# Reading a nanobody interface through its substitutions

The starting design is a 117-residue nanobody (VHH) set against a patch of loops and helices on its target, a probable redox protein of the C_GCAxxG_C_C family from unclassified Oscillospiraceae.

Target sequence: MDNDIVLNTKDLTTEQKGDFACSLRGQGCNCCQAVIMAFKDELGMSEQDIKRTGAAFGCGMATMEATCGALVGAGIALGLLKYEDKPIRGNSKQLITDFKEMSKATSCKDLKGIDTGVMLTPCEDCMKNAVKALAAQL

Starting nanobody: QVQLQESGGGLVQPGGSLRLSCAASGSSGILMLMGWYRQAPGKQRELVAAITYFGVTYYADSVKGRFTISRDNAKNTVYLQMNSLKPEDTAVYYCTAIDWDGSALYWGQGTQVTVSS

A model of the two together, with the target as the first chain:
């Protein structure tokens, strides 16, 4: 019906943020953009700035060899929310560890099973897992 | 759902060439990946070659320099040019694809390639 008058991501549960991110994949967002967008109001970022920020990280940076775009998006948001002029290596390590536990790999090619012919985690679940891993640190 | 139809298999002498084709239908968008795997009797299915929408290619070491993968994005079709064929290339060759949304790895029914004198 009319479900888009005003969306404030601060009002979404973690599960709802994951569902919201997944809904954006058919609306012109890659996985990186979608995950960042699920935290847009926590970040205080415009949708256009989020799209620009995540634009390069879709499909494992177009090669499928690079880090899952959903995980990259969560890492970008983590930095923007937690960095206070000191390294956040502990937060970063926890993020990728949690994501890998849920998703079984971290690169696009491994998640999609290029080498093995067996998909480990579809993109929808990668976005949900990235959202969960980030939200657990907030 | 994505459906994949292979063609171009057959019997060929060692040193010969074959060109495999695979057409995809049923996708509402760009296929993120298209590729070929093969399975010989009694062996595990193995990657032969894959190509992303943007043209990044992957090859098994055993076929580098002999096989070339390409795709026509407008037709959602992937090709495998197989040159200098060897008896060890004998297998069922399966076309694969990942749809635009990364939801699943889809498989064709397979086409037999036999390299024998």
């Amino acid at each position: 019906m009319d479900n888009d008058i005003v969306l404030n991501t601060k009002d979404l549960t973690t599960e709802q943020k994951g569902d919201f991110a997944c809904s954006l994949r058919g609306q012109g967002c890659n996985c990186c953009q979608a995950v960042i967008m699920a935290f847009k109001d926590e970040l205080g970022m415009s949708e256009q700035d989020i799209k620009r920020t995540g634009a390069a990280f879709g499909c494992g940076m177009a090669t499928m060899e690079a880090t899952c775009g959903a995980l990259v998006g969560a890492g970008i948001a983590l930095g923007l929310l937690k960095y206070e002029d000191k390294p956040i290596r502990g937060n970063s390590k926890q993020l990728i560890t949690d994501f890998k536990e849920m998703s079984k790999a971290t690169s696009c090619k491994d998640l999609k099973g290029i080498d093995t012919g067996v998909m480990l985690t579809p993109c929808e679940d990668c976005m949900k897992n990235a959202v969960k891993a980030l939200a657990a640190q907030l | 759902q994505v459906q994949l139809q292979e063609s171009g298999g057959g019997l060929v002498q060692p040193g010969g060439s074959l060109r495999l084709s695979c057409a995809a239908s049923g996708s509402s968008g760009i296929l993120m990946l298209m590729g070929w795997y093969r399975q010989a009797p009694g062996k595990q299915r193995e990657l032969v070659a894959a190509i992303t929408y943007f043209g990044v290619t992957y090859y098994a070491d055993s076929v580098k320099g002999r096989f070339t993968i390409s795709r026509d994005n407008a037709k959602n079709t992937v090709y495998l040019q197989m040159n200098s064929l060897k008896p060890e290339d004998t297998a069922v060759y399966y076309c694969t694809a990942i749809d635009w949304d990364g939801s699943a790895l889809y498989w064709g029914q397979g086409t037999q390639v036999t390299v024998s004198s």

Residues are numbered sequentially along each chain, not by an antibody scheme. Every structure and every effect on binding here is a computed prediction, not a measurement.

In CDR1, binder M32 and L33 lie against target M64, also reaching target C59 and I114 respectively. In CDR2, binder T52, F54, V56 and Y58 line the target loop from A62 to E65. In CDR3, binder I98 rests on target K112 and M119, W100 meets target R25 and G26, and G102 shares a backbone hydrogen bond with target C123. Binder L105 and the framework residues Y37 and W107 gather around target G117.

Each round alters the reference, meaning the best design so far.

## Round 1

Problem: In terms of predicted binding, is the variant with F54->V and Y58->F an improvement or a regression over the starting design?

Solution: A large improvement, and it becomes the reference. The smaller V54 keeps the contact with target A62 and adds T63. Without its hydroxyl, binder position 58 loses a hydrogen bond to the target T63 backbone, but the ring stays on target E65 and K109 and gains I114. Binder W100 also settles against target R25. Better nonpolar fit may outweigh the lost bond, though neither substitution can be credited alone.

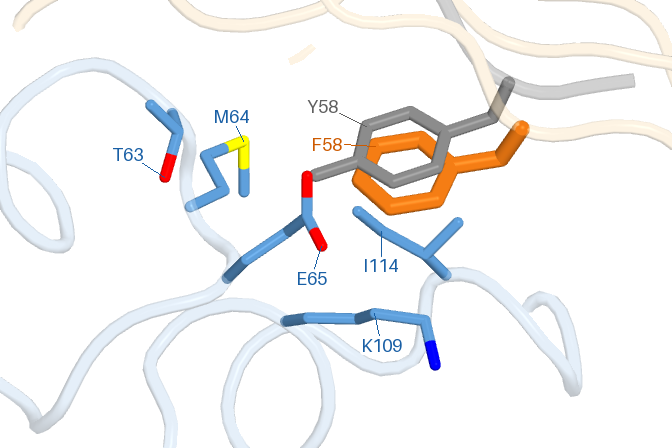
Y58->F, with the old side chain in gray, the new one in orange, and target T63, M64, E65, K109 and I114 in blue. In every panel, a dashed line is a polar contact in that particular model; the discussion ignores those that don't recur across predictions.

## Round 2

Problem: Does S103->N raise, lower or preserve predicted binding to the target?

Solution: It raises it, and N103 is carried forward. In CDR3, serine only grazes target M119 and P122. Asparagine lies against target P122 and E124 and hydrogen-bonds to the backbone of C123 and E124. Its longer side chain probably brings a polar group within reach of main-chain atoms that serine misses.

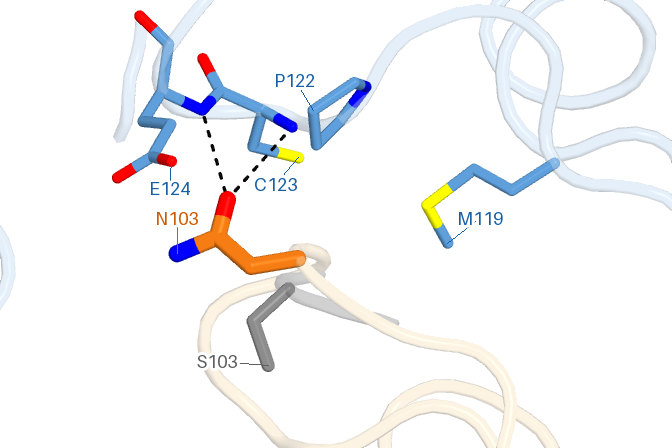
S103->N beside target M119, P122, C123 and E124.

## Round 3

Problem: Is M32->E predicted to be harmful or helpful?

Solution: Helpful, apparently, so E32 joins the reference. Methionine touches target C59 and M64, whereas glutamate keeps only C59. Elsewhere, binder L105 gains contact with target V118 and M119. No salt bridge appears, so the benefit may come indirectly, from a change in how CDR3 sits.

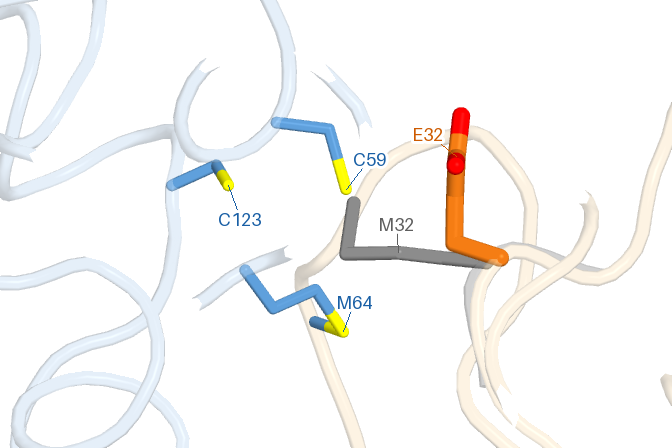
M32->E with target C59, M64 and C123.

## Round 4

Problem: Is the computed effect of E32->L on affinity positive, negative or null?

Solution: Negative, and the reference keeps E32. Both side chains rest on target C59, so the contacts do not explain the difference. Glutamate outperforms both methionine and leucine, which suggests that this CDR1 position suits a polar or acidic group better than a hydrophobic one.

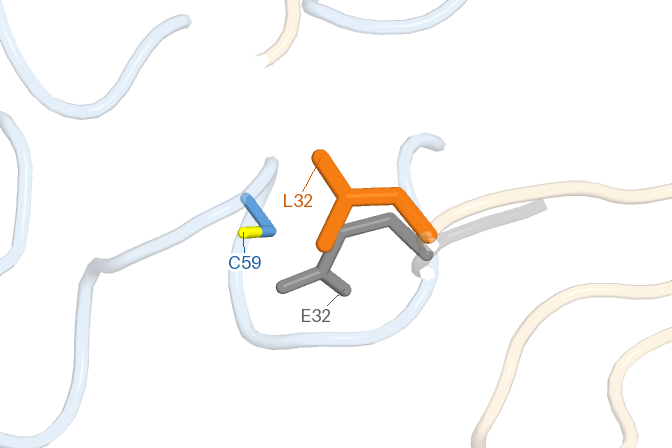
E32->L next to target C59.

## Round 5

Problem: In modelled binding, is the A104->Y variant an improvement or a regression over the reference?

Solution: Neither; it performs on par and is not adopted. Alanine and tyrosine alike only brush target M119, so the ring finds no new partner. Binder L105 loses its contacts with target V118 and M119 without evident net cost. Position 104 seems to lie at the margin of the interface.

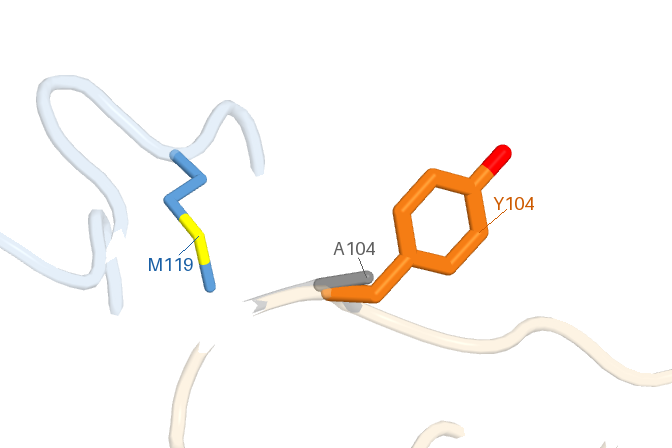
A104->Y near target M119.

## Round 6

Problem: Is I98->D expected to raise, lower or preserve binding?

Solution: It lowers predicted binding sharply, so I98 stays. Isoleucine rests against target K112, and aspartate forms a salt bridge with that lysine. The backbone of binder D101 gains a hydrogen bond to target R25, but W100 stops packing against that arginine and L105 leaves target V118 and M119. Lysine has a long hydrocarbon stem, and nonpolar contact there may be worth more than an ion pair whose partners must shed water.

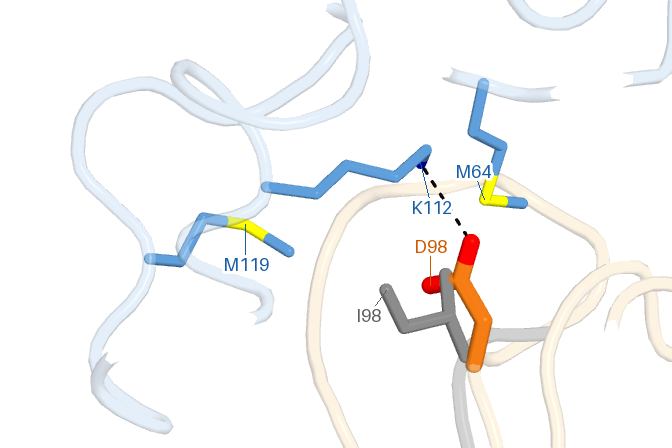
I98->D with target M64, K112 and M119.

## Round 7

Problem: Is T52->F harmful or helpful to predicted binding?

Solution: Very harmful, apparently, and the reference is unchanged. In CDR2, threonine fits against target T63 and M64. With phenylalanine, the nanobody cannot be placed reliably on the target, so its new contacts are unknown. A plausible reading is that the ring is too large for the space beside this loop.

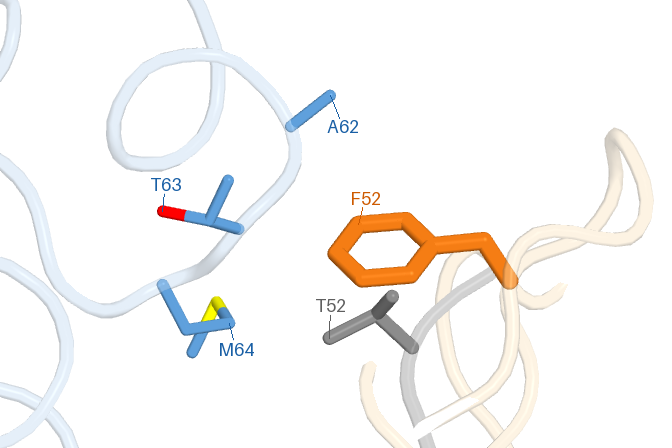
T52->F with target A62, T63 and M64.

## Round 8

Problem: Is the joint effect of G102->I and N103->I on predicted affinity positive, negative or null?

Solution: Strongly negative, and neither is kept. Binder I102 retains the backbone bond to target C123 and adds packing with C59, K112 and C123. Binder I103 only skims target M119 and P122, giving up asparagine's hydrogen bonds. Binder I98 also loses target K112, and L105 loses target V118. The missing amide and crowding at position 102 are both possible causes, and this pair cannot separate them.

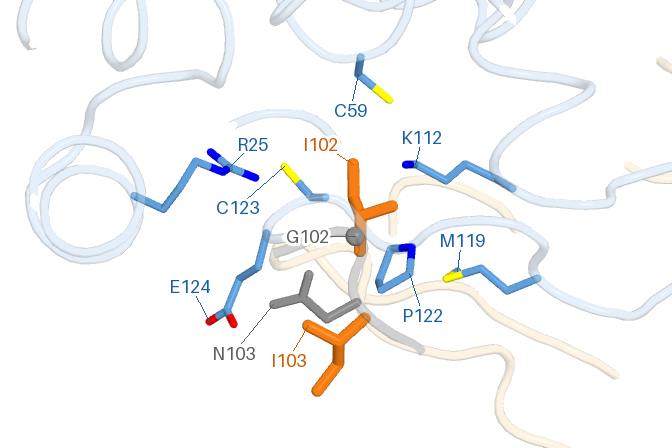
G102->I and N103->I among target R25, C59, K112, M119, P122, C123 and E124.

## Round 9

Problem: For predicted binding, is A50->V an improvement or a regression?

Solution: Neither; it roughly matches the reference, which keeps A50. Both residues make only glancing contact with target I114. This CDR2 position appears to have room for a slightly larger nonpolar group without gaining anything from it.

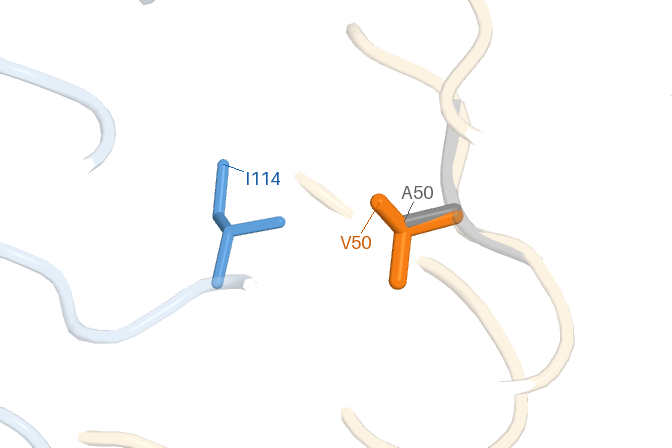
A50->V near target I114.

## Round 10

Problem: Does G102->D raise, lower or preserve computed binding?

Solution: It lowers it greatly, so G102 remains. Glycine's backbone bond to target C123 disappears, and aspartate hardly reaches target R25. Binder N103 gains packing with target C123 but loses its hydrogen bond and packing with E124, while binder W100 leaves target G26. A charged side chain here seems to disturb the neighboring stretch of CDR3.

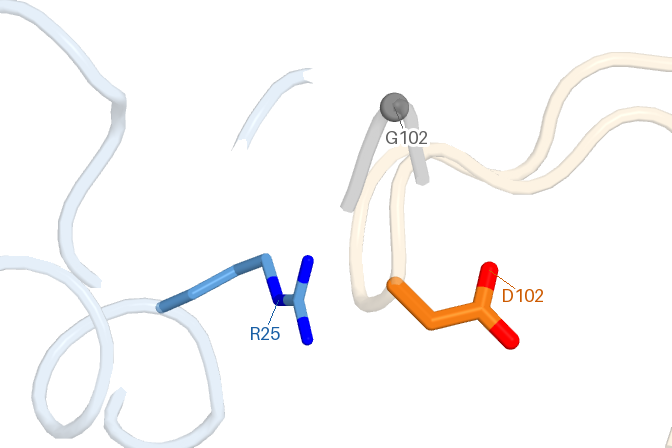
G102->D near target R25, with the old binder overlaid on the new pose.

## Round 11

Problem: Are T52->R and A104->S together predicted to be harmful or helpful?

Solution: Very harmful, apparently, and both are dropped. In the reference, T52 sits on target T63 and M64 while A104 grazes target M119. The variant has no dependable pose to compare. Since position 104 tolerates tyrosine and position 52 does not tolerate phenylalanine, the bulky arginine is the likelier cause, though it is not tested alone.

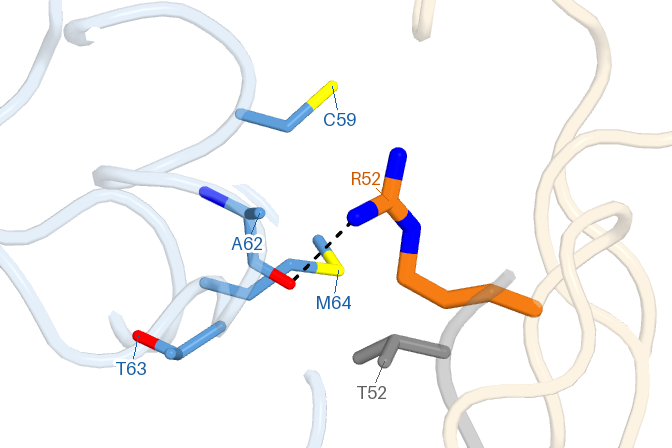
T52->R with target C59, A62, T63 and M64.

## Round 12

Problem: Is the effect of F58->L with L105->R on modelled affinity positive, negative or null?

Solution: Strongly negative, so the reference stands. Where F58 lies against target E65, K109 and I114, leucine only brushes K109, I114 and D115. Binder R105 hydrogen-bonds to the backbone of target K112 and G113 and keeps G117, but lacks leucine's contacts with V118 and M119. Binder T52 also loses target M64. The new bonds seem not to repay the lost packing, although each substitution's share is unknown.

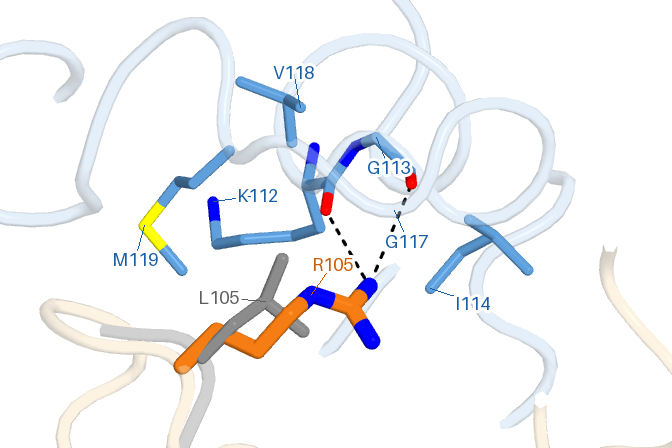
L105->R with target K112, G113, I114, G117, V118 and M119.

## Round 13

Problem: In terms of expected binding, is the G102->R variant an improvement or a regression?

Solution: A large regression, and glycine is retained. Like aspartate, arginine forfeits the backbone bond to target C123 and scarcely meets R25. Binder W100 shifts its packing from target R25 and G26 to M64 and K112, and binder I98 loses that lysine. Opposite charges both fare poorly, as does the pair containing isoleucine, which points to glycine's small size or backbone freedom as the useful property.

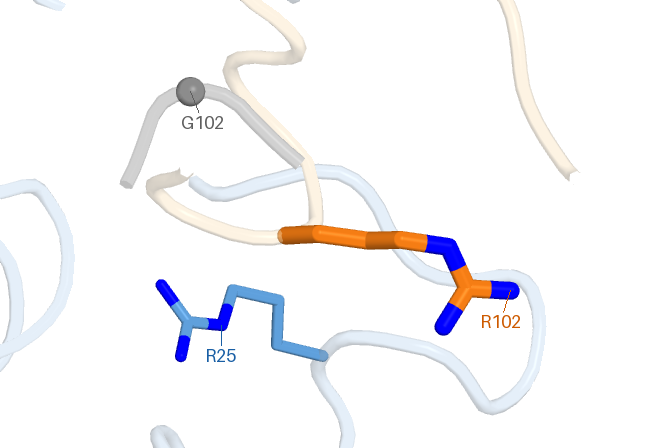
G102->R near target R25, with the old binder overlaid on the new pose.

## Round 14

Problem: Does I98->A raise, lower or preserve predicted binding?

Solution: It lowers it greatly, and I98 is kept. Isoleucine reaches target K112, while alanine has no lasting contact with the target. Binder W100 loses its packing with target R25 and G26, and T52 loses target T63, although framework L47 picks up target D115. Taken with the aspartate result, this suggests that nonpolar bulk at position 98 helps seat the wider interface.

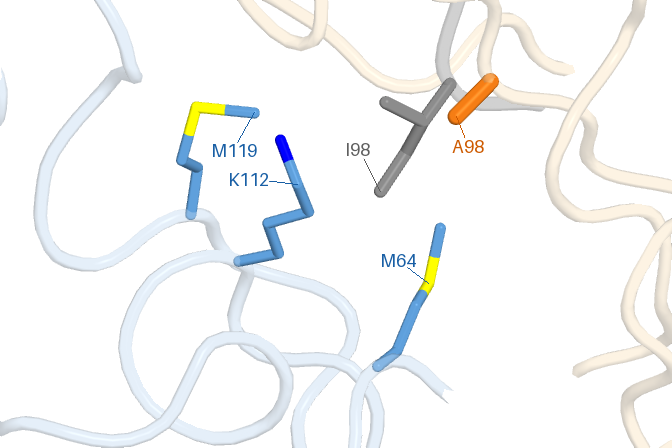
I98->A with target M64, K112 and M119.

## Round 15

Problem: Is combining E32->Q with L105->G harmful or helpful to computed binding?

Solution: Very harmful, apparently, and neither is adopted. In the reference, E32 touches target C59 and L105 covers target G117, V118 and M119. The variant's placement is too uncertain to yield contacts. Glutamine removes a charge, while glycine removes a side chain and may loosen CDR3; either or both could be responsible.

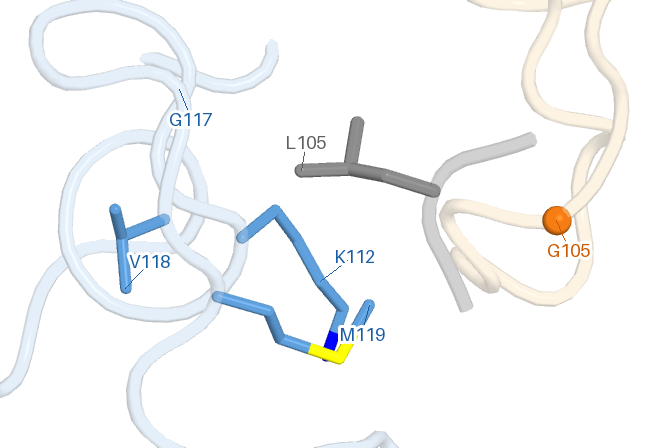
L105->G with target K112, G117, V118 and M119.

## Round 16

Problem: Is the predicted effect of L105->A on affinity positive, negative or null?

Solution: Negative, so L105 stays. Leucine spans target G117, V118 and M119, whereas alanine only just reaches M119. A methyl group is probably too short to cover this largely nonpolar stretch of loop.

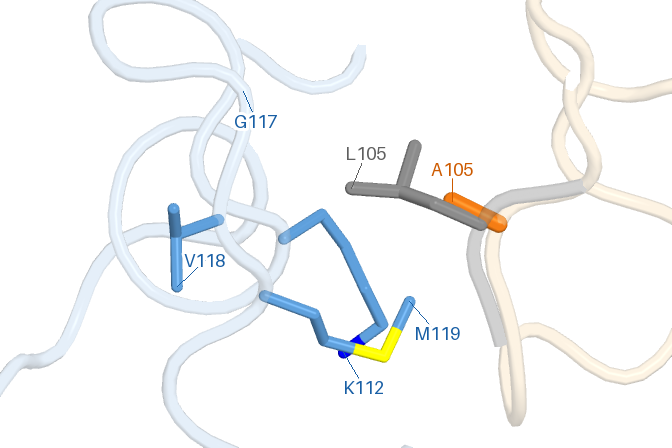
L105->A with target K112, G117, V118 and M119.

## The resulting design and what the target favors

The best design is the reference established in round 3, carrying M32->E, F54->V, Y58->F and S103->N. It is predicted to bind far better than the starting design, and its interface is modelled with confidence.

Final nanobody: QVQLQESGGGLVQPGGSLRLSCAASGSSGILELMGWYRQAPGKQRELVAAITYVGVTFYADSVKGRFTISRDNAKNTVYLQMNSLKPEDTAVYYCTAIDWDGNALYWGQGTQVTVSS

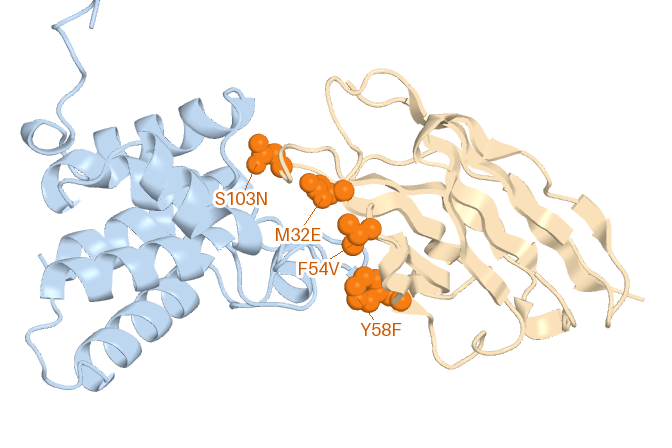
The whole final complex, with the target in pale blue, the binder in pale orange and the side chains that differ from the start as orange spheres.

In CDR3, the predictions favor glycine at 102 and asparagine at 103, which hydrogen-bond to the target backbone around C123 and E124. They also favor sizeable aliphatic side chains at 98, against target K112, and at 105, across target G117 to M119.

In CDR2, they favor a compact threonine at 52 beside target T63 and M64, along with valine at 54 and phenylalanine at 58, which are supported only as a pair. In CDR1, glutamate at 32 is preferred to the hydrophobic residues tried. Binder L33, Y37, V56, W100 and W107 also contact the target but are untested, while the single substitutions at 50 and 104 make little difference.

The predictions argue against adding bulk at binder position 52, adding a side chain at 102, shortening 98 or 105, and placing an acid at 98. On this surface, they give no support to trading established nonpolar packing for a new salt bridge or hydrogen bond.